# Reading an antibody interface on a HicB-like antitoxin

The binder, an antibody Fv, covers several strands of its target, the nearby loops and an adjoining helical surface. That target is an archaeal protein containing a HicB-like antitoxin domain. The structures are models, and computation alone decides whether a change strengthens, weakens or preserves binding.

Target sequence: MNIEMENQLSCNVSIITEKIDDKLVYLARCEELGISDFGDTIEEALKHLKTSLNLLIKYDSSKAEPLKKMQPLFTTRLFL

Starting binder: VH: QVQLRESGPGLVKPSQTLSLTCTVSGDSNRGSFRHLNWIRQRPGRGLEWIGYIINNGTTIYNPSLRSRIAISLETAKNQLSLRLSSVSAADTAIYYCARDRKKRHHPFLIRFADFWGQGTLVTVSS VL: DIQMTQSPSSLSASVGDRVTITCRASHNVLFGLNWYQQKPGKAPKLLIYAADTLQSGVPSRFSGSGSRTDFTLTISSLQPEDFAAYYCQQGLTDPTTFGQGTRLEIK

Backbone model:
Amino acid sequence: MNIEMENQLSCNVSIITEKIDDKLVYLARCEELGISDFGDTIEEALKHLKTSLNLLIKYDSSKAEPLKKMQPLFTTRLFL
Amino acid sequence: QVQLRESGPGLVKPSQTLSLTCTVSGDSNRGSFRHLNWIRQRPGRGLEWIGYIINNGTTIYNPSLRSRIAISLETAKNQLSLRLSSVSAADTAIYYCARDRKKRHHPFLIRFADFWGQGTLVTVSS
Amino acid sequence: DIQMTQSPSSLSASVGDRVTITCRASHNVLFGLNWYQQKPGKAPKLLIYAADTLQSGVPSRFSGSGSRTDFTLTISSLQPEDFAAYYCQQGLTDPTTFGQGTRLEIK
Repeated sequence: MNIEMENQLSCNVSIITEKIDDKLVYLARCEELGISDFGDTIEEALKHLKTSLNLLIKYDSSKAEPLKKMQPLFTTRLFL
Repeated sequence: QVQLRESGPGLVKPSQTLSLTCTVSGDSNRGSFRHLNWIRQRPGRGLEWIGYIINNGTTIYNPSLRSRIAISLETAKNQLSLRLSSVSAADTAIYYCARDRKKRHHPFLIRFADFWGQGTLVTVSS
Repeated sequence: DIQMTQSPSSLSASVGDRVTITCRASHNVLFGLNWYQQKPGKAPKLLIYAADTLQSGVPSRFSGSGSRTDFTLTISSLQPEDFAAYYCQQGLTDPTTFGQGTRLEIK
């Protein structure tokens, strides 16, 4: 019996780029919860999203339930 | 200043596809992300978000309607379109297009609709 | 989906009154709560976003407060042009959802 794997939280993240006032920004969206955040880099956008998700779960632990998958799935857009 | 104007047929028969357009003028992308939305107001049911699209073609739909929705944007004409398939009387509503903005309220990103079109009534009836 | 419940469904008040309308979310939406005014036959107009931030051009008699699940819209001194329906909306998570509305009637 392996109980440790039941506590792993993860979400699928989509990343969208947009230019605002000649500045490129990255919007990161948690697909399971429909919550987003952004940054000037992909890393910053993901950091902000992770902070937002952790705080949301702290205030409402039921939000963790959709995130209890064993294997995260990650998709992104590859630029050619 | 942003202006939005919806147009469409007004009357649609059951099982057909409802098609609407929204013309966008005077737009500025200053200060925040921009999303173009369709939102409807059904009699006695209040406001319901249908979906949004952004300039790069990415769409997000309300899961309750996702299988019947197609939203598109023709950037050369600044026209937002909505197609809703297999309509019934339950789809009778005033349909609005609206511009969303998102702003950070640290640490969270909050979405709100700061400009709305006048709305167009679509009636689904035999 | 997050359900938004407004109270009251309707109310009557006189010019000059202080009016409060409440909105409750079924789940924590933190500060992601917006308020709209809709006059008869017109589209909704944004009043307040992010719980307490007044949209540009909205009179200062309108204010918002609250967080998490409980939110209040206040009109400090009711004016005749404030006769309208009022809707709250959570803008934190998709799908964005609206309250059922509060109709404000002027006595």

Binder residues are marked HC (heavy chain) or LC (light chain) and numbered sequentially along each chain; unmarked residues are the target's. Each mutant is built on and compared with the baseline, the best design so far. The starting binder has no reliably modelled position on the target.

## The target's strands and neighboring loops

Is the HC Ile54Tyr mutant predicted to be a poorer binder than the starting design? No, a better one, and it becomes the baseline. The complex now takes a defined shape, with the tyrosine in HC CDR2 resting on Ile16 and Leu27. Its broad ring probably covers these hydrophobic strand residues well.

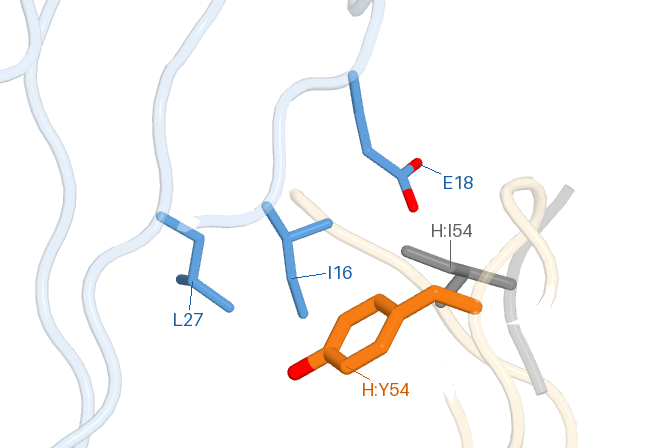
HC Ile54Tyr beside Ile16, Glu18 and Leu27, with the old side chain gray, the new one orange and target residues blue. Throughout, dashed lines are the polar contacts of just the one model drawn; some don't hold up in repeat predictions, and the text doesn't count them.

Is LC Asp94Ile a predicted upgrade over the baseline? No, it's a steep downgrade. This LC CDR3 aspartate forms a salt bridge with Arg29 and a backbone hydrogen bond with Gly34. Isoleucine cannot pair with the charge, which may be why no dependable complex emerges.

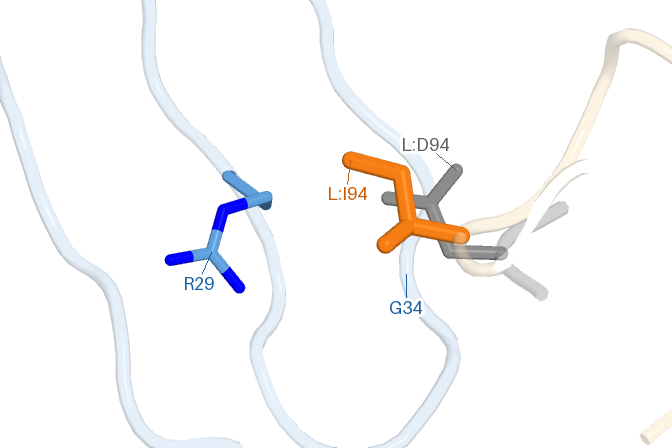
LC Asp94Ile with Arg29 and Gly34.

Any predicted binding benefit from LC Asp94His? None; it's a severe liability. The binder's placement is again uncertain. Histidine is polar but lacks the negative charge, suggesting that polarity alone does not satisfy Arg29.

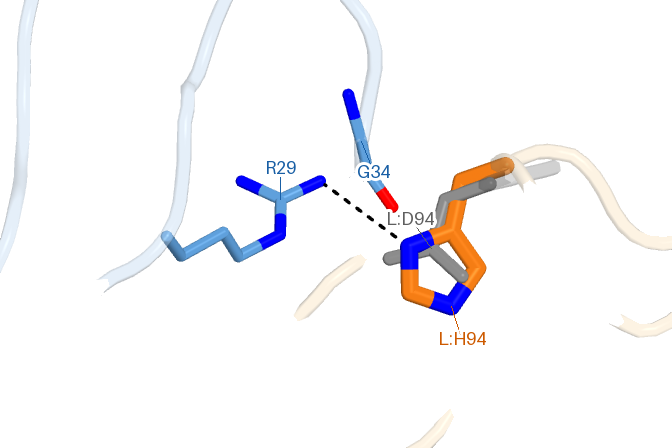
LC Asp94His with Arg29 and Gly34.

Are HC Asn29Ser, HC Phe33Pro and HC Tyr54Leu together bad news for predicted binding? Yes, they are. In HC CDR1, the serine loses a marginal contact, and the proline abandons the phenylalanine's broad footprint, including Ile20, Val25, Leu27 and Phe38. The leucine keeps Ile16 but misses Leu27. Reduced hydrophobic coverage is a plausible cause, though no single substitution can be blamed.

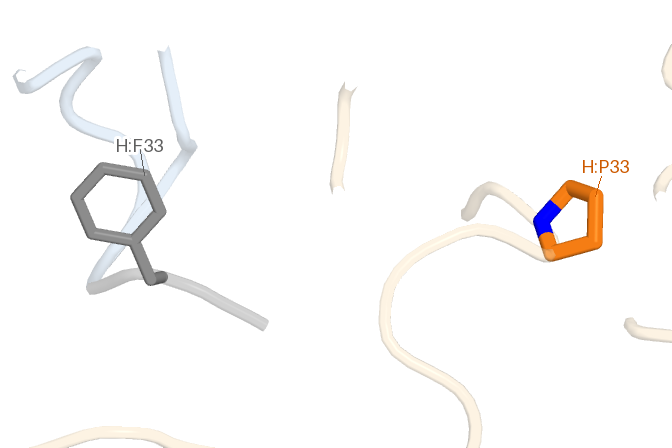
HC Phe33Pro, with the old binder laid onto the new pose and no target residue close enough to draw.

True or false: combining HC Ile60Thr, HC Arg104Lys and LC Asp94Glu changes predicted binding very little. True, and the baseline stays. The glutamate preserves the links to Arg29 and Gly34, while the threonine only grazes Arg29. The lysine in HC CDR3 keeps the salt bridge to Asp37 but drops hydrogen bonds to His48 and the Phe38 backbone. Conserving both charges may explain the tolerance.

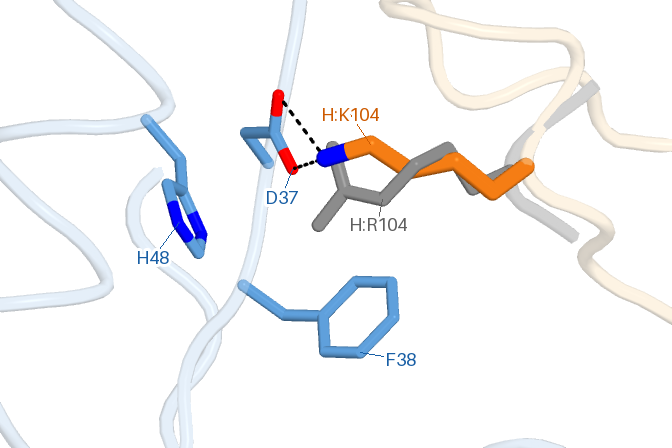
HC Arg104Lys with Asp37, Phe38 and His48.

## Where the target's strands meet its helices

Would you expect HC Arg34His, HC Phe108Thr and HC Leu109Phe to help the binder engage? No, they should hinder it. The histidine loses a faint touch on Glu18. The threonine retains Ser52 but gives up Ile35 and Leu55, while the new phenylalanine adds Leu27 to its contacts along Ser36, Asp37 and Phe38. HC Arg104 also loses hydrogen bonds, so the cause is unresolved.

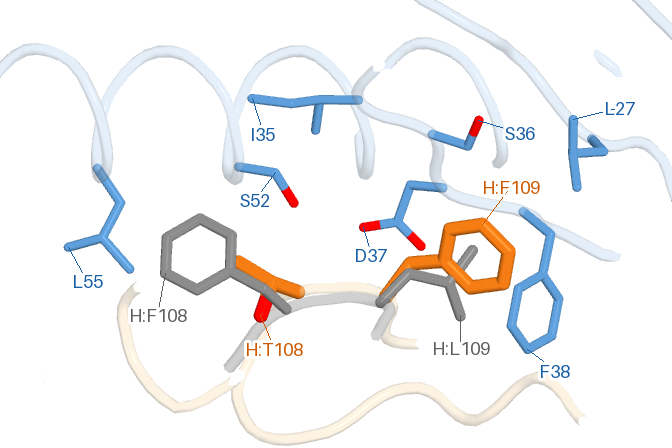
HC Leu109Phe and HC Phe108Thr with Leu27, Ile35, Ser36, Asp37, Phe38, Ser52 and Leu55.

Is the mutant with HC Ile60Arg, HC Lys102Leu and HC Phe108Ile a poorer binder in the model? No, a better one, and all three are carried forward. The arginine gains a salt bridge to Glu31 despite lying near positive Arg29. The leucine trades a hydrogen bond to Ser36 for hydrophobic contact with Leu27. The isoleucine loses Ile35 and Leu55 just as threonine does, so those contacts from this position appear dispensable.

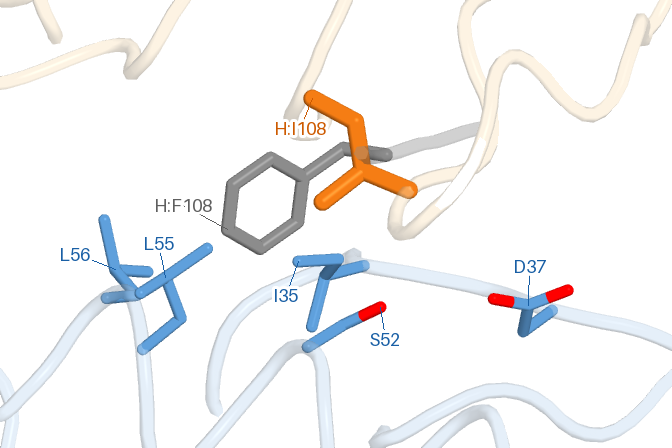
HC Phe108Ile with Ile35, Asp37, Ser52, Leu55 and Leu56.

Is HC Pro107Gly a predicted upgrade? No, it's a downgrade. The backbone hydrogen bond to Ser52 survives, and the contacts explain little. Proline restricts backbone motion whereas glycine frees it, so a floppier HC CDR3 may be the cost.

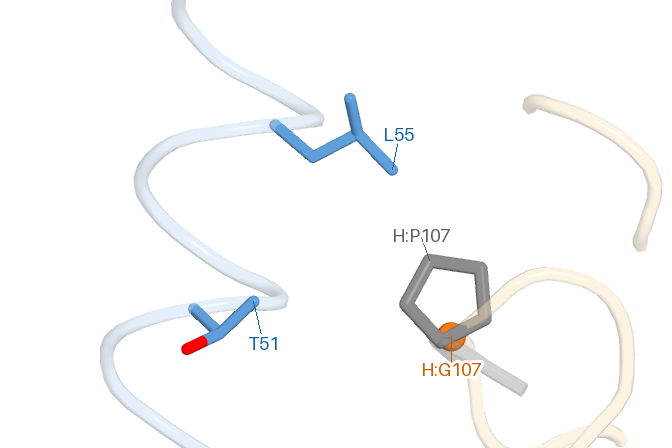
HC Pro107Gly with Thr51 and Leu55.

Any computed benefit from HC Arg104Asp with LC His27Trp and LC Asn28Val? None; the set is a major liability. The aspartate keeps Phe38 but loses Asp37 and His48, and its charge would be expected to repel Asp37. In LC CDR1, the tryptophan lies against Lys63, while the valine touches Tyr59 and Asp60 but forfeits a hydrogen bond to the Tyr59 backbone.

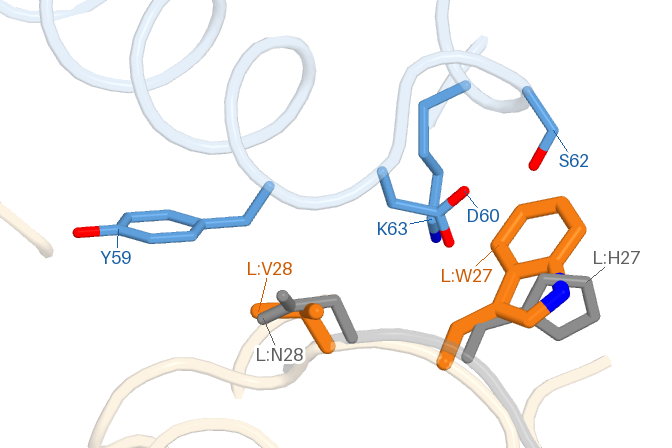
LC Asn28Val and LC His27Trp with Tyr59, Asp60, Ser62 and Lys63.

## The binder's loops around target Leu27 and Phe38

Do HC Ser32Phe, HC Thr58Gly and HC Leu102Gly spell bad news for modelled binding? Yes, very bad news. The phenylalanine merely brushes Ile20, as serine does. The glycines remove a light touch on Ile16 and the packing against Leu27, and may also loosen their loops. HC Gly31 loses its backbone hydrogen bond to Asp21 as well.

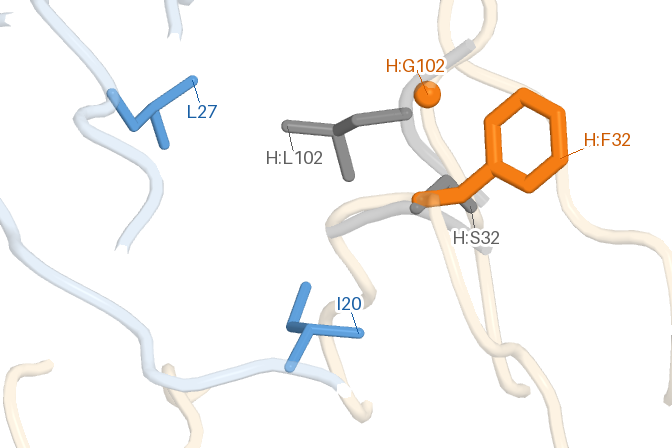
HC Ser32Phe and HC Leu102Gly with Ile20 and Leu27.

True or false: HC Phe33Lys, HC Arg104Gln and LC Thr93Gln together leave predicted binding nearly unchanged. False; it deteriorates. The lysine covers less of the strands, missing Ile16 and Leu27 among others. HC Gln104 hydrogen-bonds to Asp37 but cannot form a salt bridge. LC Gln93 gains hydrogen bonds to Lys63 and the Leu33 backbone, apparently too little to compensate.

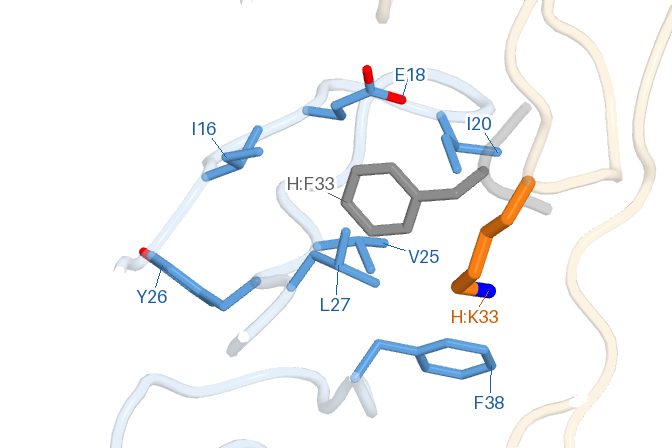
HC Phe33Lys with Ile16, Glu18, Ile20, Val25, Tyr26, Leu27 and Phe38.

Would you expect HC Tyr54Phe, HC Leu109Phe and LC Leu30Tyr to aid engagement? No, they should badly hinder it. No trustworthy complex remains to inspect. In the baseline, these positions meet Ile16 and Leu27, the strand from Ser36 to Phe38, and helical Leu55 and Leu56, respectively. Larger rings might crowd the last two sites, or the lost hydroxyl might matter.

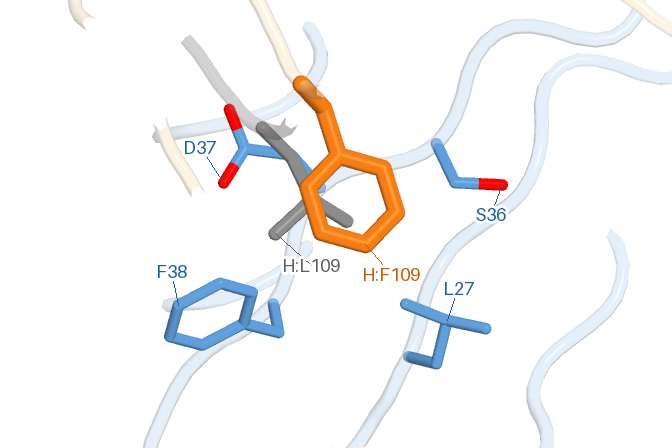
HC Leu109Phe with Leu27, Ser36, Asp37 and Phe38.

Do HC Arg34Tyr, HC Asn56Ser and LC Pro95Glu yield a poorer predicted binder? No, a better one, which becomes the baseline. Where asparagine only skims the surface, the serine hydrogen-bonds to Glu18 through both backbone and side chain. The glutamate just reaches Arg29, and the tyrosine makes no lasting contact. HC Arg111 also gains a hydrogen bond to Ser36. The serine is a plausible contributor but is not tested alone.

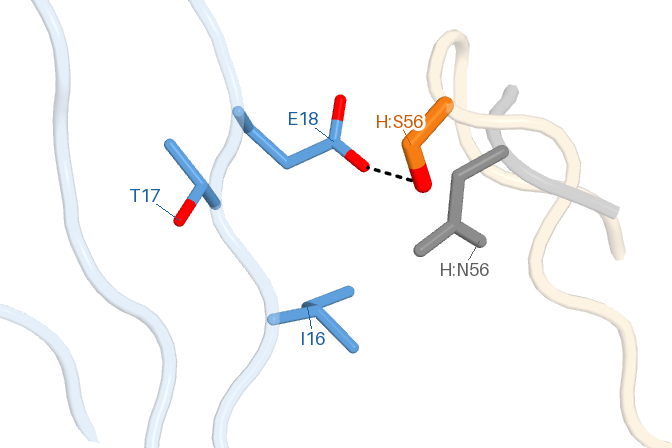
HC Asn56Ser with Ile16, Thr17 and Glu18.

## The target's strand face and its margins

Is the combination of HC Arg30Lys, HC Phe33His and LC Leu30Ile a predicted upgrade? No, a downgrade. The lysine remains at the fringe of Asp21. The smaller, more polar histidine ring makes only glancing contact with Ile20 and Val25, and the isoleucine keeps Leu55 and Leu56 but loses Tyr59. Thinner packing at both sites may be responsible.

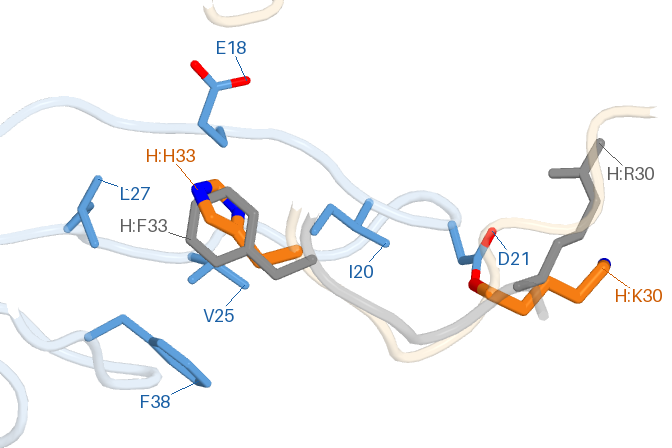
HC Phe33His and HC Arg30Lys with Glu18, Ile20, Asp21, Val25, Leu27 and Phe38.

Any predicted benefit from HC Arg104Phe, LC Leu92Tyr and LC Asp94Gln? None; they are a heavy liability. The model cannot place this binder with confidence. The charges that pair with Asp37 and Arg29 are both gone, and a bulkier residue replaces the leucine against Ile35. Losing the salt bridges is a likely explanation.

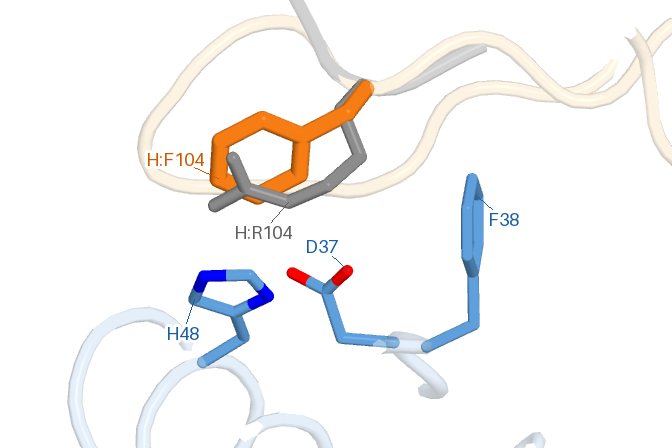
HC Arg104Phe with Asp37, Phe38 and His48, with the mutant laid onto the earlier design's pose.

Is HC Thr58Tyr bad news for computed binding? No, neither good nor bad, and it is not retained. Both side chains sit against Ile16, so the added ring seems to offer little.

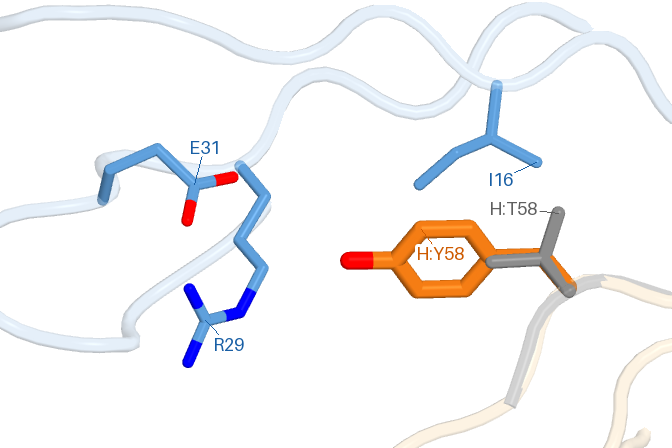
HC Thr58Tyr with Ile16, Arg29 and Glu31.

True or false: HC Arg30Ser, HC Phe33Pro and HC Thr58Tyr jointly have little effect on predicted binding. True, so the baseline stands. The serine stays peripheral to Asp21, and the proline retains only Phe38. However, the tyrosine now reaches Arg29 and hydrogen-bonds to Glu31, while HC Tyr34 meets Ile20 and HC Asn55 bonds to Glu18. These gains may offset the missing phenylalanine.

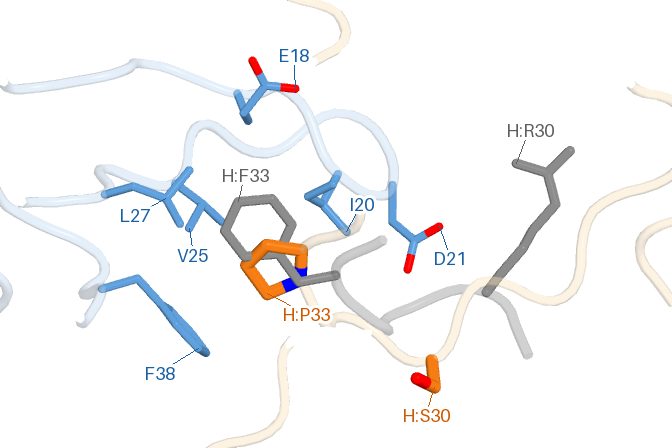
HC Phe33Pro and HC Arg30Ser with Glu18, Ile20, Asp21, Val25, Leu27 and Phe38.

## The whole interface

The best design carries HC Arg34Tyr, HC Ile54Tyr, HC Asn56Ser, HC Ile60Arg, HC Lys102Leu, HC Phe108Ile and LC Pro95Glu. Its interface is confidently modelled, and it is predicted to bind far better than the start.

Final binder: VH: QVQLRESGPGLVKPSQTLSLTCTVSGDSNRGSFYHLNWIRQRPGRGLEWIGYIYNSGTTRYNPSLRSRIAISLETAKNQLSLRLSSVSAADTAIYYCARDRLKRHHPILIRFADFWGQGTLVTVSS VL: DIQMTQSPSSLSASVGDRVTITCRASHNVLFGLNWYQQKPGKAPKLLIYAADTLQSGVPSRFSGSGSRTDFTLTISSLQPEDFAAYYCQQGLTDETTFGQGTRLEIK

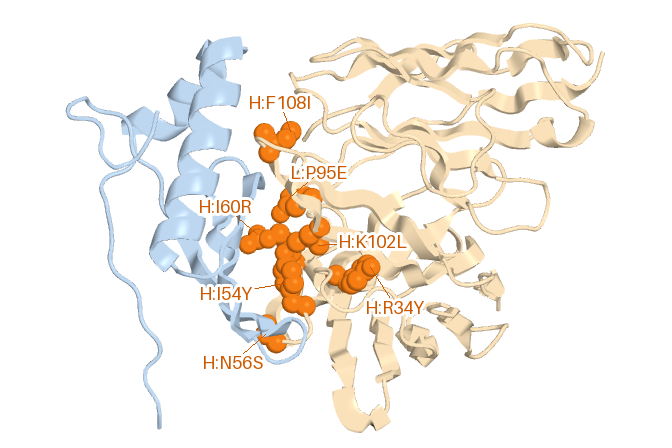
The final complex, with the target pale blue, the binder pale orange and side chains that differ from the start as orange spheres.

The clearest preferences in the predictions are tyrosine at HC 54 over Ile16 and Leu27, an acidic side chain at LC 94 facing Arg29, and proline rather than glycine at HC 107 beside the helix.

With less certainty, since they come from combined substitutions, the predictions favor a positive charge at HC 104 for Asp37, arginine at HC 60 for Glu31 and serine at HC 56 for Glu18. They also favor leucines at HC 109 along the strand and LC 30 on the helix. Phenylalanine suits HC 33, although new neighboring contacts may make up for its loss.

The changes to avoid are removing or reversing the charges opposite Arg29 and Asp37, putting glycine into the contacting loops, and thinning hydrophobic coverage of the strands without replacing it.